Engineer: What surface does this minibinder cover on its target, an Mth938-like domain-containing protein from Alphaproteobacteria?

The target sequence is: MDVTPRISSDSKVIQAYKGGKFKVSGEDFSGGVMVFPTDVKPWSAAENINQLTEEDFAPILAAKDDFEVLLIGTGADFAFLDPKLKAFLQKNGITPELMNTGAACRTFNVLLSEGRKVCAAMLPA

The starting binder, 63 residues long, is: MTRKELVREKIREDFGDSMRVVRKYLGKNAERLERVLERMEDEMMKELARVENDPELEAFVSQ

Structure prediction before any mutation:
């Protein structure tokens, strides 16, 4: 019997977020995190969304063929992305979905459970 | 508005954002995930109500 899951065993799953930290597939991160379908990396030293720049999105753009949805976790509370940064992403073929970090973690895992390829770039909560 | 009411509103907004994205990207296939999210939201609301009715936990939350 083929027991290969519809979701790859290499898929990253967000297990916890609390106190400025994340746990992703058993690995702990302090501060911001980028979670790709099969990779996870620290993200930006920004304390809030207003400190993000185009450079913070370079690794996400480099991986744009690996995901179909970009979630941006804006921290403990919802915040808007600078319209120029949103336009920059859209010009490069990516429409970001903004929500607070808790919602981003839940949405990432839910979409992953349906086999969707998702990137979550999240500021700490 | 009380701190507890603020927490409830935040939970509703959080799940509202998740619902919006699920609907946008899954379209007609979103119904099952919408049910999952509704159950998760309901469970969080029930847990908040349980904390509200526990004097030790209520003192902690009210800070």
């Amino acid at each position: 019997m083929d027991v290969t899951p519809r979701i790859s065993s290499d898929s990253k799953v967000i297990q916890a977020y609390k106190g400025g930290k994340f746990k992703v597939s058993g690995e702990d991160f302090s501060g911001g995190v980028m979670v790709f379908p099969t990779d996870v990396k620290p993200w930006s030293a920004a304390e809030n969304i207003n400190q993000l720049t185009e450079e913070d999105f370079a690794p996400i753009l480099a991986a744009k063929d690996d995901f179909e949805v970009l979630l941006i976790g804006t921290g403990a509370d919802f915040a808007f992305l600078d319209p120029k940064l949103k336009a920059f992403l859209q010009k490069n073929g990516i429409t970001p979905e903004l929500m607070n970090t808790g919602a981003a973690c839940r949405t990432f895992n839910v979409l992953l459970s349906e086999g969707r390829k998702v990137c979550a770039a999240m500021l700490p909560a | 508005m009380t701190r507890k009411e603020l927490v409830r509103e935040k939970i509703r907004e959080d799940f509202g954002d998740s619902m919006r994205v699920v609907r946008k990207y899954l379209g007609k296939n979103a119904e099952r995930l919408e049910r999952v999210l509704e159950r998760m939201e309901d469970e969080m609301m029930k847990e908040l109500a349980r904390v509200e009715n526990d004097p030790e936990l209520e003192a902690f939350v009210s800070q």

Analyst: It covers a target helix carrying R106, T107, V110, L111 and E114, neighbouring strands with V69, E97 and M99, and loops with D77, N100 and R116. The binder's first helix makes most of the contacts, with some from its second. All structures here are computed, and the binding outcomes are predicted from them, not measured. Each mutant is compared with the baseline, the best design so far.

Engineer: What does F15D+K24S do to the binder?

Analyst: It is expected to hurt. In the baseline, F15 rests against target R106 and K24 forms a salt bridge with target E97. The mutant cannot be placed reliably. Losing either the ring or the positive charge could be responsible.

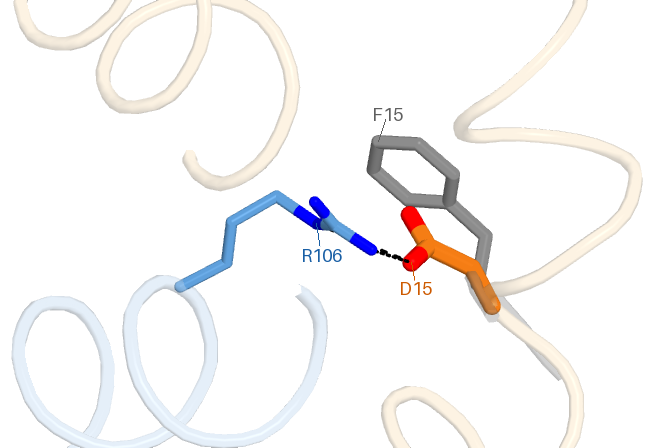
F15D beside target R106, with the old side chain gray, the new one orange and target residues blue. Only one of the repeated predictions is pictured each time, with dashes for its possible hydrogen bonds; the text follows the consensus of the predictions, so the two can differ.

Engineer: How about S18A+M40W?

Analyst: The calculation strongly disfavors it. Alanine lacks the hydroxyl that S18 uses to bond with target T107, and tryptophan adds rigid bulk where M40, on the second helix, meets target R106. With no dependable model of this complex, both explanations are inferences.

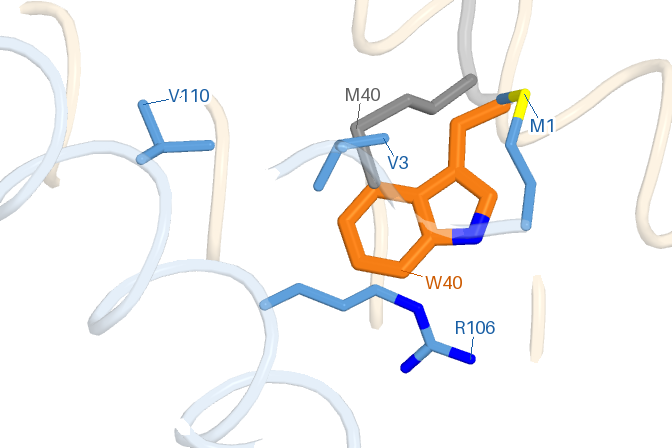
M40W with target R106 and V110.

Engineer: And D14H+K24R?

Analyst: That is predicted to be very harmful. Binder D14 hydrogen-bonds to target N100 and pairs with the charge of R106. Histidine puts a larger ring there, while arginine keeps the positive charge facing target E97. Position 14 seems the likelier cause, but the mutant's placement is uncertain and neither edit is isolated.

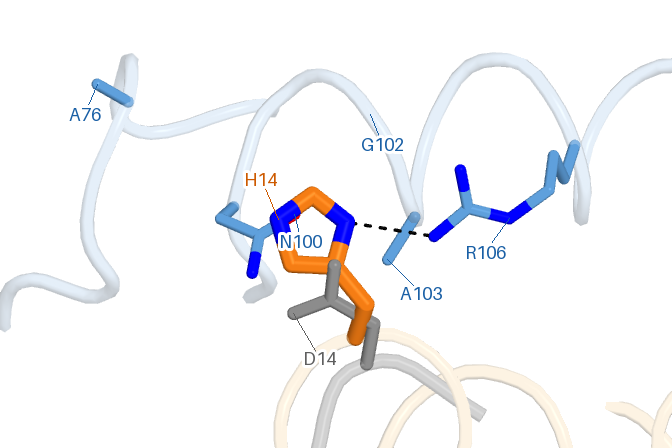
D14H near target N100, A103 and R106.

Engineer: What happens with K10V+M44D?

Analyst: It is predicted to destabilize the complex greatly. Binder K10 reaches target D77 and the backbone of A76, polar contacts that valine cannot make. Binder M44 only grazes target R106, though aspartate there might weaken the second helix. No reliable arrangement emerges to support either idea.

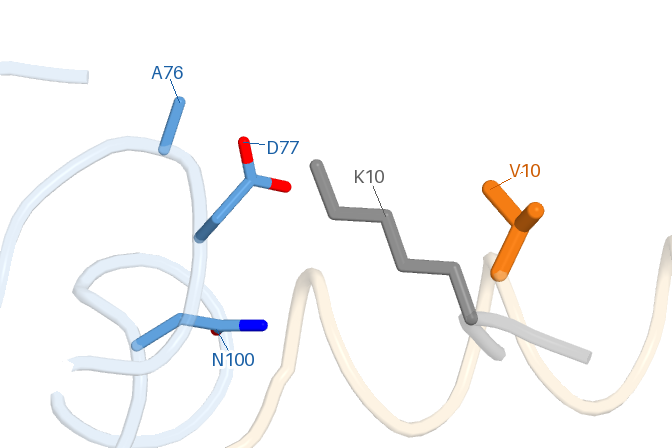
K10V laid onto the earlier pose, near target A76, D77 and N100.

Engineer: What about D14S+F15Y+S18D+V36I?

Analyst: This is favored by the calculation and becomes the baseline. S14 hydrogen-bonds to target N100 and R106, while D18 takes over the salt bridge to R106 and keeps the bond to T107. Y15 still lies against R106, and I36 gains contact with target E114. The binder shifts, bringing its V22 onto target V110 and its Y25 onto target R116, while its L33 and M40 lose contact. The reorganized polar network around R106 may explain the gain, but no single edit can be credited.

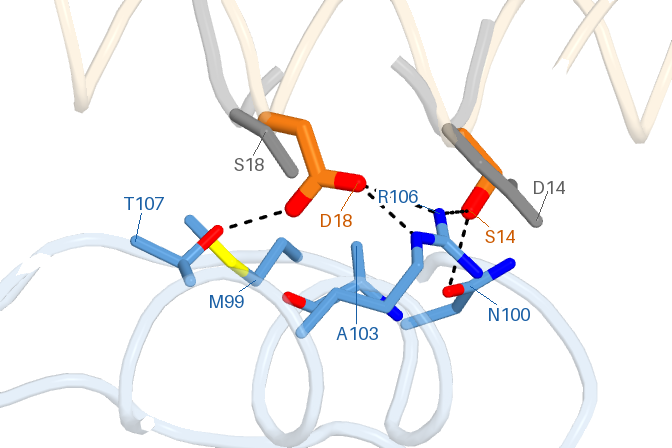
S18D and D14S with target N100, A103, R106 and T107.

Engineer: Does G16A+K28P change anything?

Analyst: It is predicted to be harmless but no improvement, so the baseline stays. Neither position, one helical and one in a loop, holds the target steadily before or after. Binder L26 loses contact with target R116 at no evident cost.

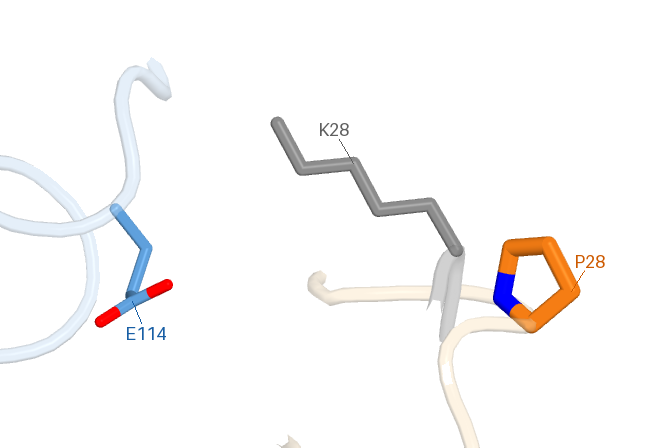
K28P near target E114.

Engineer: How does K10Y+D18E+V21A+R32Y fare?

Analyst: The calculation disfavors it. The tyrosines trade salt bridges with target D77 and E114 for hydrogen bonds and packing, while E18 keeps the bridge to target R106. Binder V21 sits against target E97, M99 and T107, whereas alanine hardly reaches the latter two. Lost charge pairs and looser packing are both plausible costs.

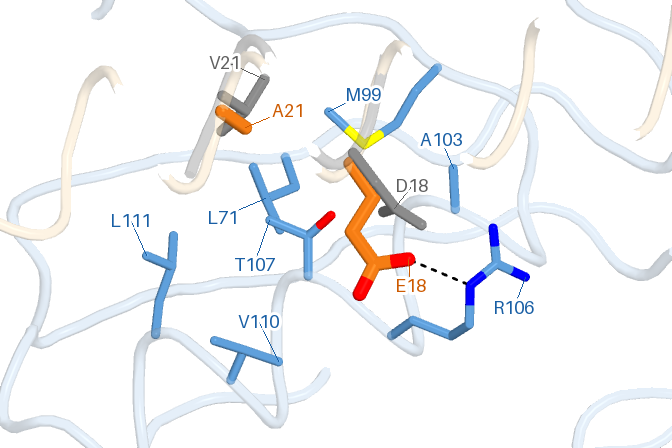
D18E and V21A with target M99, R106 and T107.

Engineer: And D42R+A59G?

Analyst: It is expected to help, and both edits carry forward. Neither position 42, on the second helix, nor 59, in a loop, has a steady target contact in either design. Binder D18 moves its packing from target A103 and R106 to T107, but the contacts do not explain the gain.

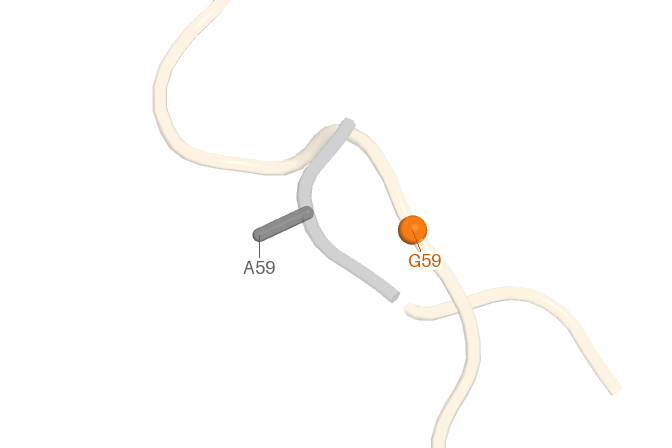
A59G, with no target residue close enough to draw.

Engineer: What comes of Y15E+D17Y+D18Y+L26W?

Analyst: It is expected to hurt badly. Y17 spreads over target F78, M99 and A103, and W26 reaches target E68 and V69. But E15 loses target R106, and Y18 gives up the salt bridge to it. The binder shifts, breaking the links from its K10, S14 and R20 to target D77, N100 and E97, respectively. Extra aromatic contact apparently cannot pay for those losses.

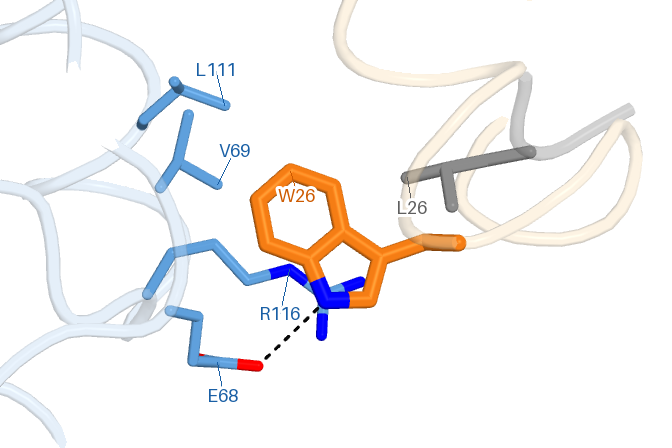
L26W with target E68, V69, L111 and R116, the old binder laid onto the new pose.

Engineer: What about E13I+S14Y+D18Y+Y25E?

Analyst: This mutant is strongly disfavored. I13 has no steady partner. Y14 and Y18 lie along the target helix without the former hydrogen bonds to N100 and T107, and binder Y15 loses target R106. E25 gains a salt bridge with target R116 but puts negative charge beside E97, to which Y25 was hydrogen-bonded. Crowding and repulsion may both contribute.

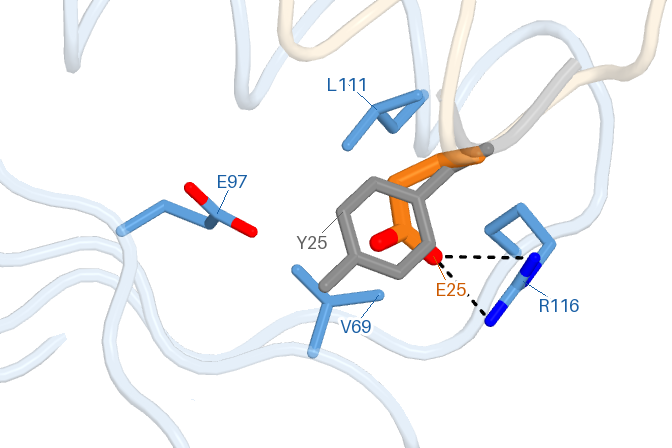
Y25E among target V69, E97, L111 and R116.

Engineer: How does E13W+V22P come out?

Analyst: It is predicted to be very harmful. In the baseline, E13 only brushes target F78, and V22 rests on target V110. The mutant has no trustworthy placement. Proline lacks the backbone hydrogen that a helix normally uses, so it may distort the main binding helix, although the tryptophan cannot be cleared.

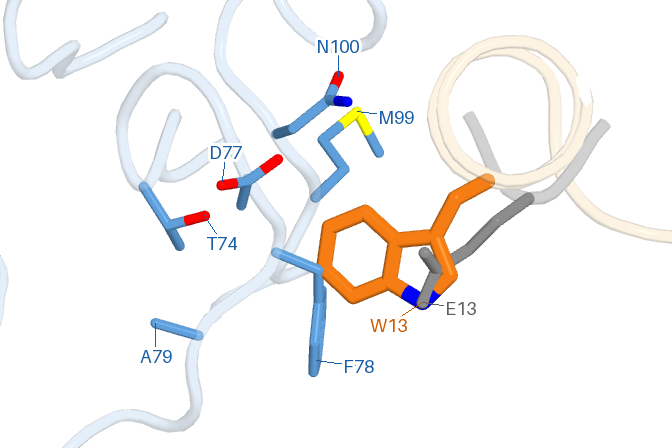
E13W laid onto the earlier pose, near target D77, F78 and M99.

Engineer: And D18W+Y25W?

Analyst: The pair is predicted to destabilize the complex markedly. W18 covers target R106, T107 and V110 and bonds to the R106 backbone, but loses the salt bridge and the hydrogen bond to T107. W25 keeps the tyrosine's hydrogen bonds but no longer nestles against target E97 and R116. These large rings may simply fit less well.

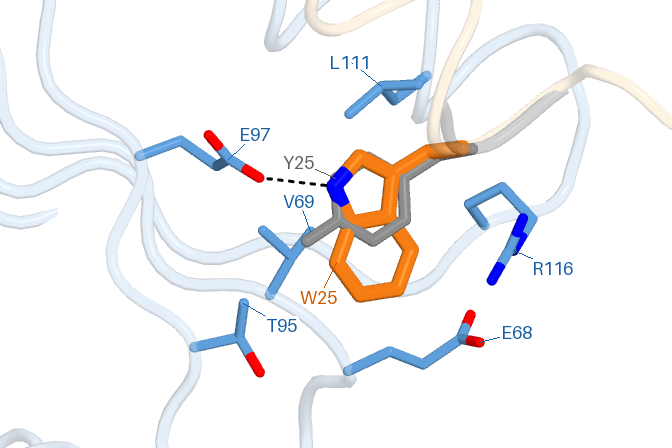
Y25W with target V69, E97 and R116.

Engineer: What does Y15N+V21I do?

Analyst: It is expected to hurt a great deal. I21 keeps valine's target partners, E97, M99 and T107, but N15 loses target R106. The binder moves, its S14 loses both hydrogen bonds, and its K10 parts from target D77. Either the missing ring or the extra bulk at 21 could cause that shift.

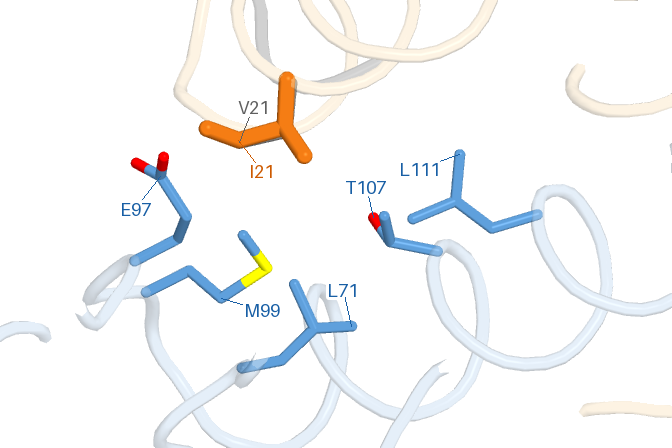
V21I with target E97, M99 and T107.

Engineer: How about R20K+Y25L+L26F+I36M?

Analyst: The calculation strongly disfavors it. In the baseline, R20 and Y25 both make polar contacts with target E97, L26 lies against target L111, E114 and R116, and I36 meets E114. Leucine cannot replace the tyrosine's hydroxyl, and the other edits alter reach or shape. The new contacts are too uncertain to assign blame.

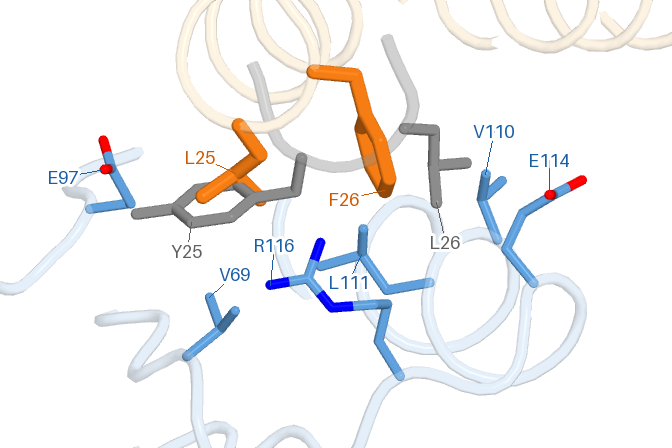
Y25L and L26F near target V69, E97, L111 and R116.

Engineer: What happens with E13S+S14Y+D18Y+R32E?

Analyst: It is predicted to be harmful. Position 13 stays marginal. The tyrosines again give up hydrogen bonds to target N100 and T107, and binder Y15 again loses R106. E32 loses the salt bridge with target E114, though binder K28 forms one instead, perhaps partly compensating.

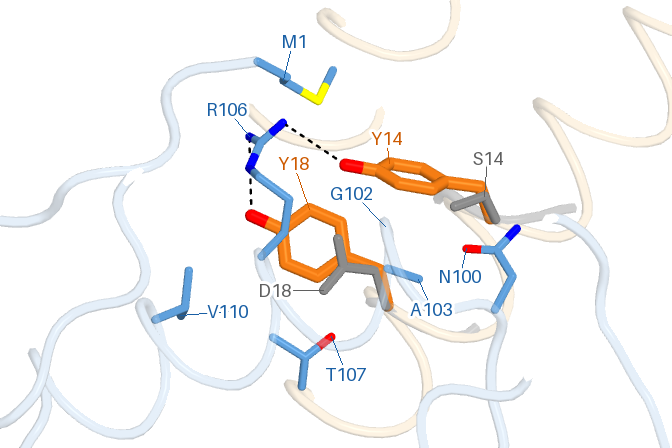
S14Y and D18Y with target N100, A103, R106 and T107.

Engineer: And Y15T+V21I?

Analyst: A large destabilization is predicted. T15 scarcely reaches target R106, while I21 keeps the same partners. The binder shifts, separating its S14 from target N100 and its R20 from target E97. This fits a need for a ring at 15, but both this mutant and the asparagine one carry V21I, so the causes remain entangled.

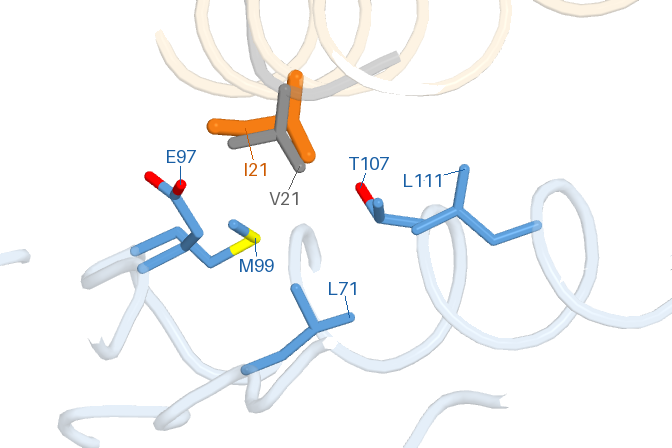
V21I near target L71, M99 and T107.

Engineer: What about Y15E+D18Y?

Analyst: That is strongly disfavored. E15 makes no steady contact, although its charge might seem to suit target R106. Y18 touches target A103 instead of bonding to R106 and T107. The binder moves, and its V22 and R32 lose packing against target V110 and E114. An opposite charge nearby is apparently no substitute for a well-placed side chain.

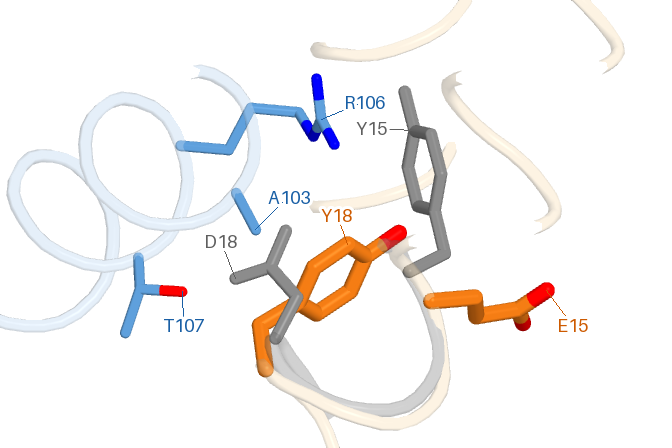
D18Y and Y15E with target A103, R106 and T107.

Engineer: How does D18S+E38D fare?

Analyst: It is predicted to stabilize the complex and becomes the baseline. Restoring serine at 18 gives up the salt bridge, but it hydrogen-bonds to target R106, T107 and the backbone of A103. Binder M40 also regains R106. Position 38 has no steady target contact either way, so the serine's compact polar fit is the likelier reason, though it is not isolated. The earlier gain that included S18D may therefore have come from its companion edits.

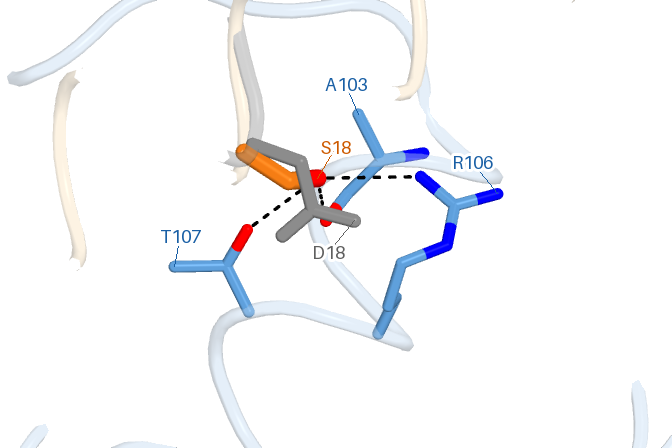
D18S with target A103, R106 and T107.

Engineer: And S14Y+R32E?

Analyst: It is expected to hurt severely. Y14 leans on target G102, A103 and R106 without serine's hydrogen bonds. Binder S18 loses its bonds to A103 and R106, and binder M40 loses R106 too. E32 abandons target E114. New salt bridges from binder K28 to E114 and binder E43 to R106 apparently fail to compensate.

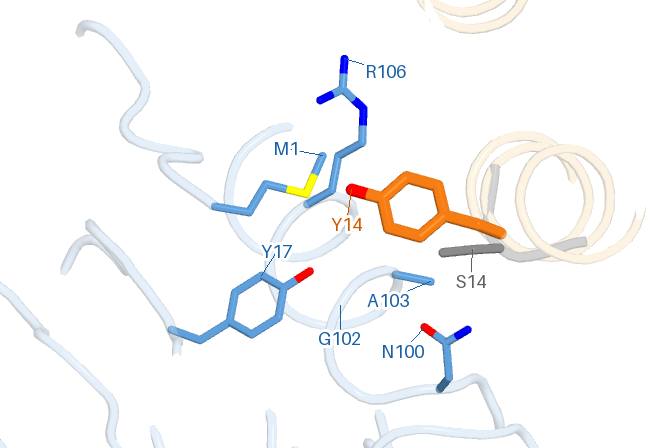
S14Y with target N100, G102, A103 and R106.

Engineer: Which design is best overall?

Analyst: The one carrying D14S+F15Y+V36I+E38D+D42R+A59G. The calculation strongly favors it over the start, and its interface is modelled with confidence.

Its sequence is: MTRKELVREKIRESYGDSMRVVRKYLGKNAERLERILDRMEREMMKELARVENDPELEGFVSQ

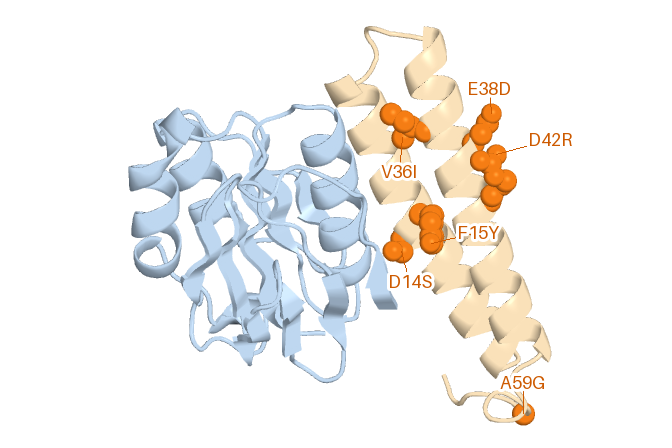
The final complex, with the target pale blue, the binder pale orange and side chains that differ from the start as orange spheres.

Engineer: What does this target want from a binder?

Analyst: The predictions favor small hydrogen-bonding side chains at binder positions 14 and 18, serines in the best design, facing target N100, A103, R106 and T107. They also favor an aromatic ring at 15 against R106, with binder M40 alongside. Binder V21, V22 and L26 supply compact nonpolar contact across target M99, V110 and L111, while binder Y25 combines packing with a hydrogen bond to target E97. Positive side chains meet the target's acids: K10 with D77, R20 and K24 with E97, and R32 with E114.

The predictions disfavor mutants with bulky rings at 14 or 18, no ring at 15, proline within the first helix, or acids at 25 or 32. Because the edits come in groups, these preferences are inferences, best supported where the pattern recurs, around target R106.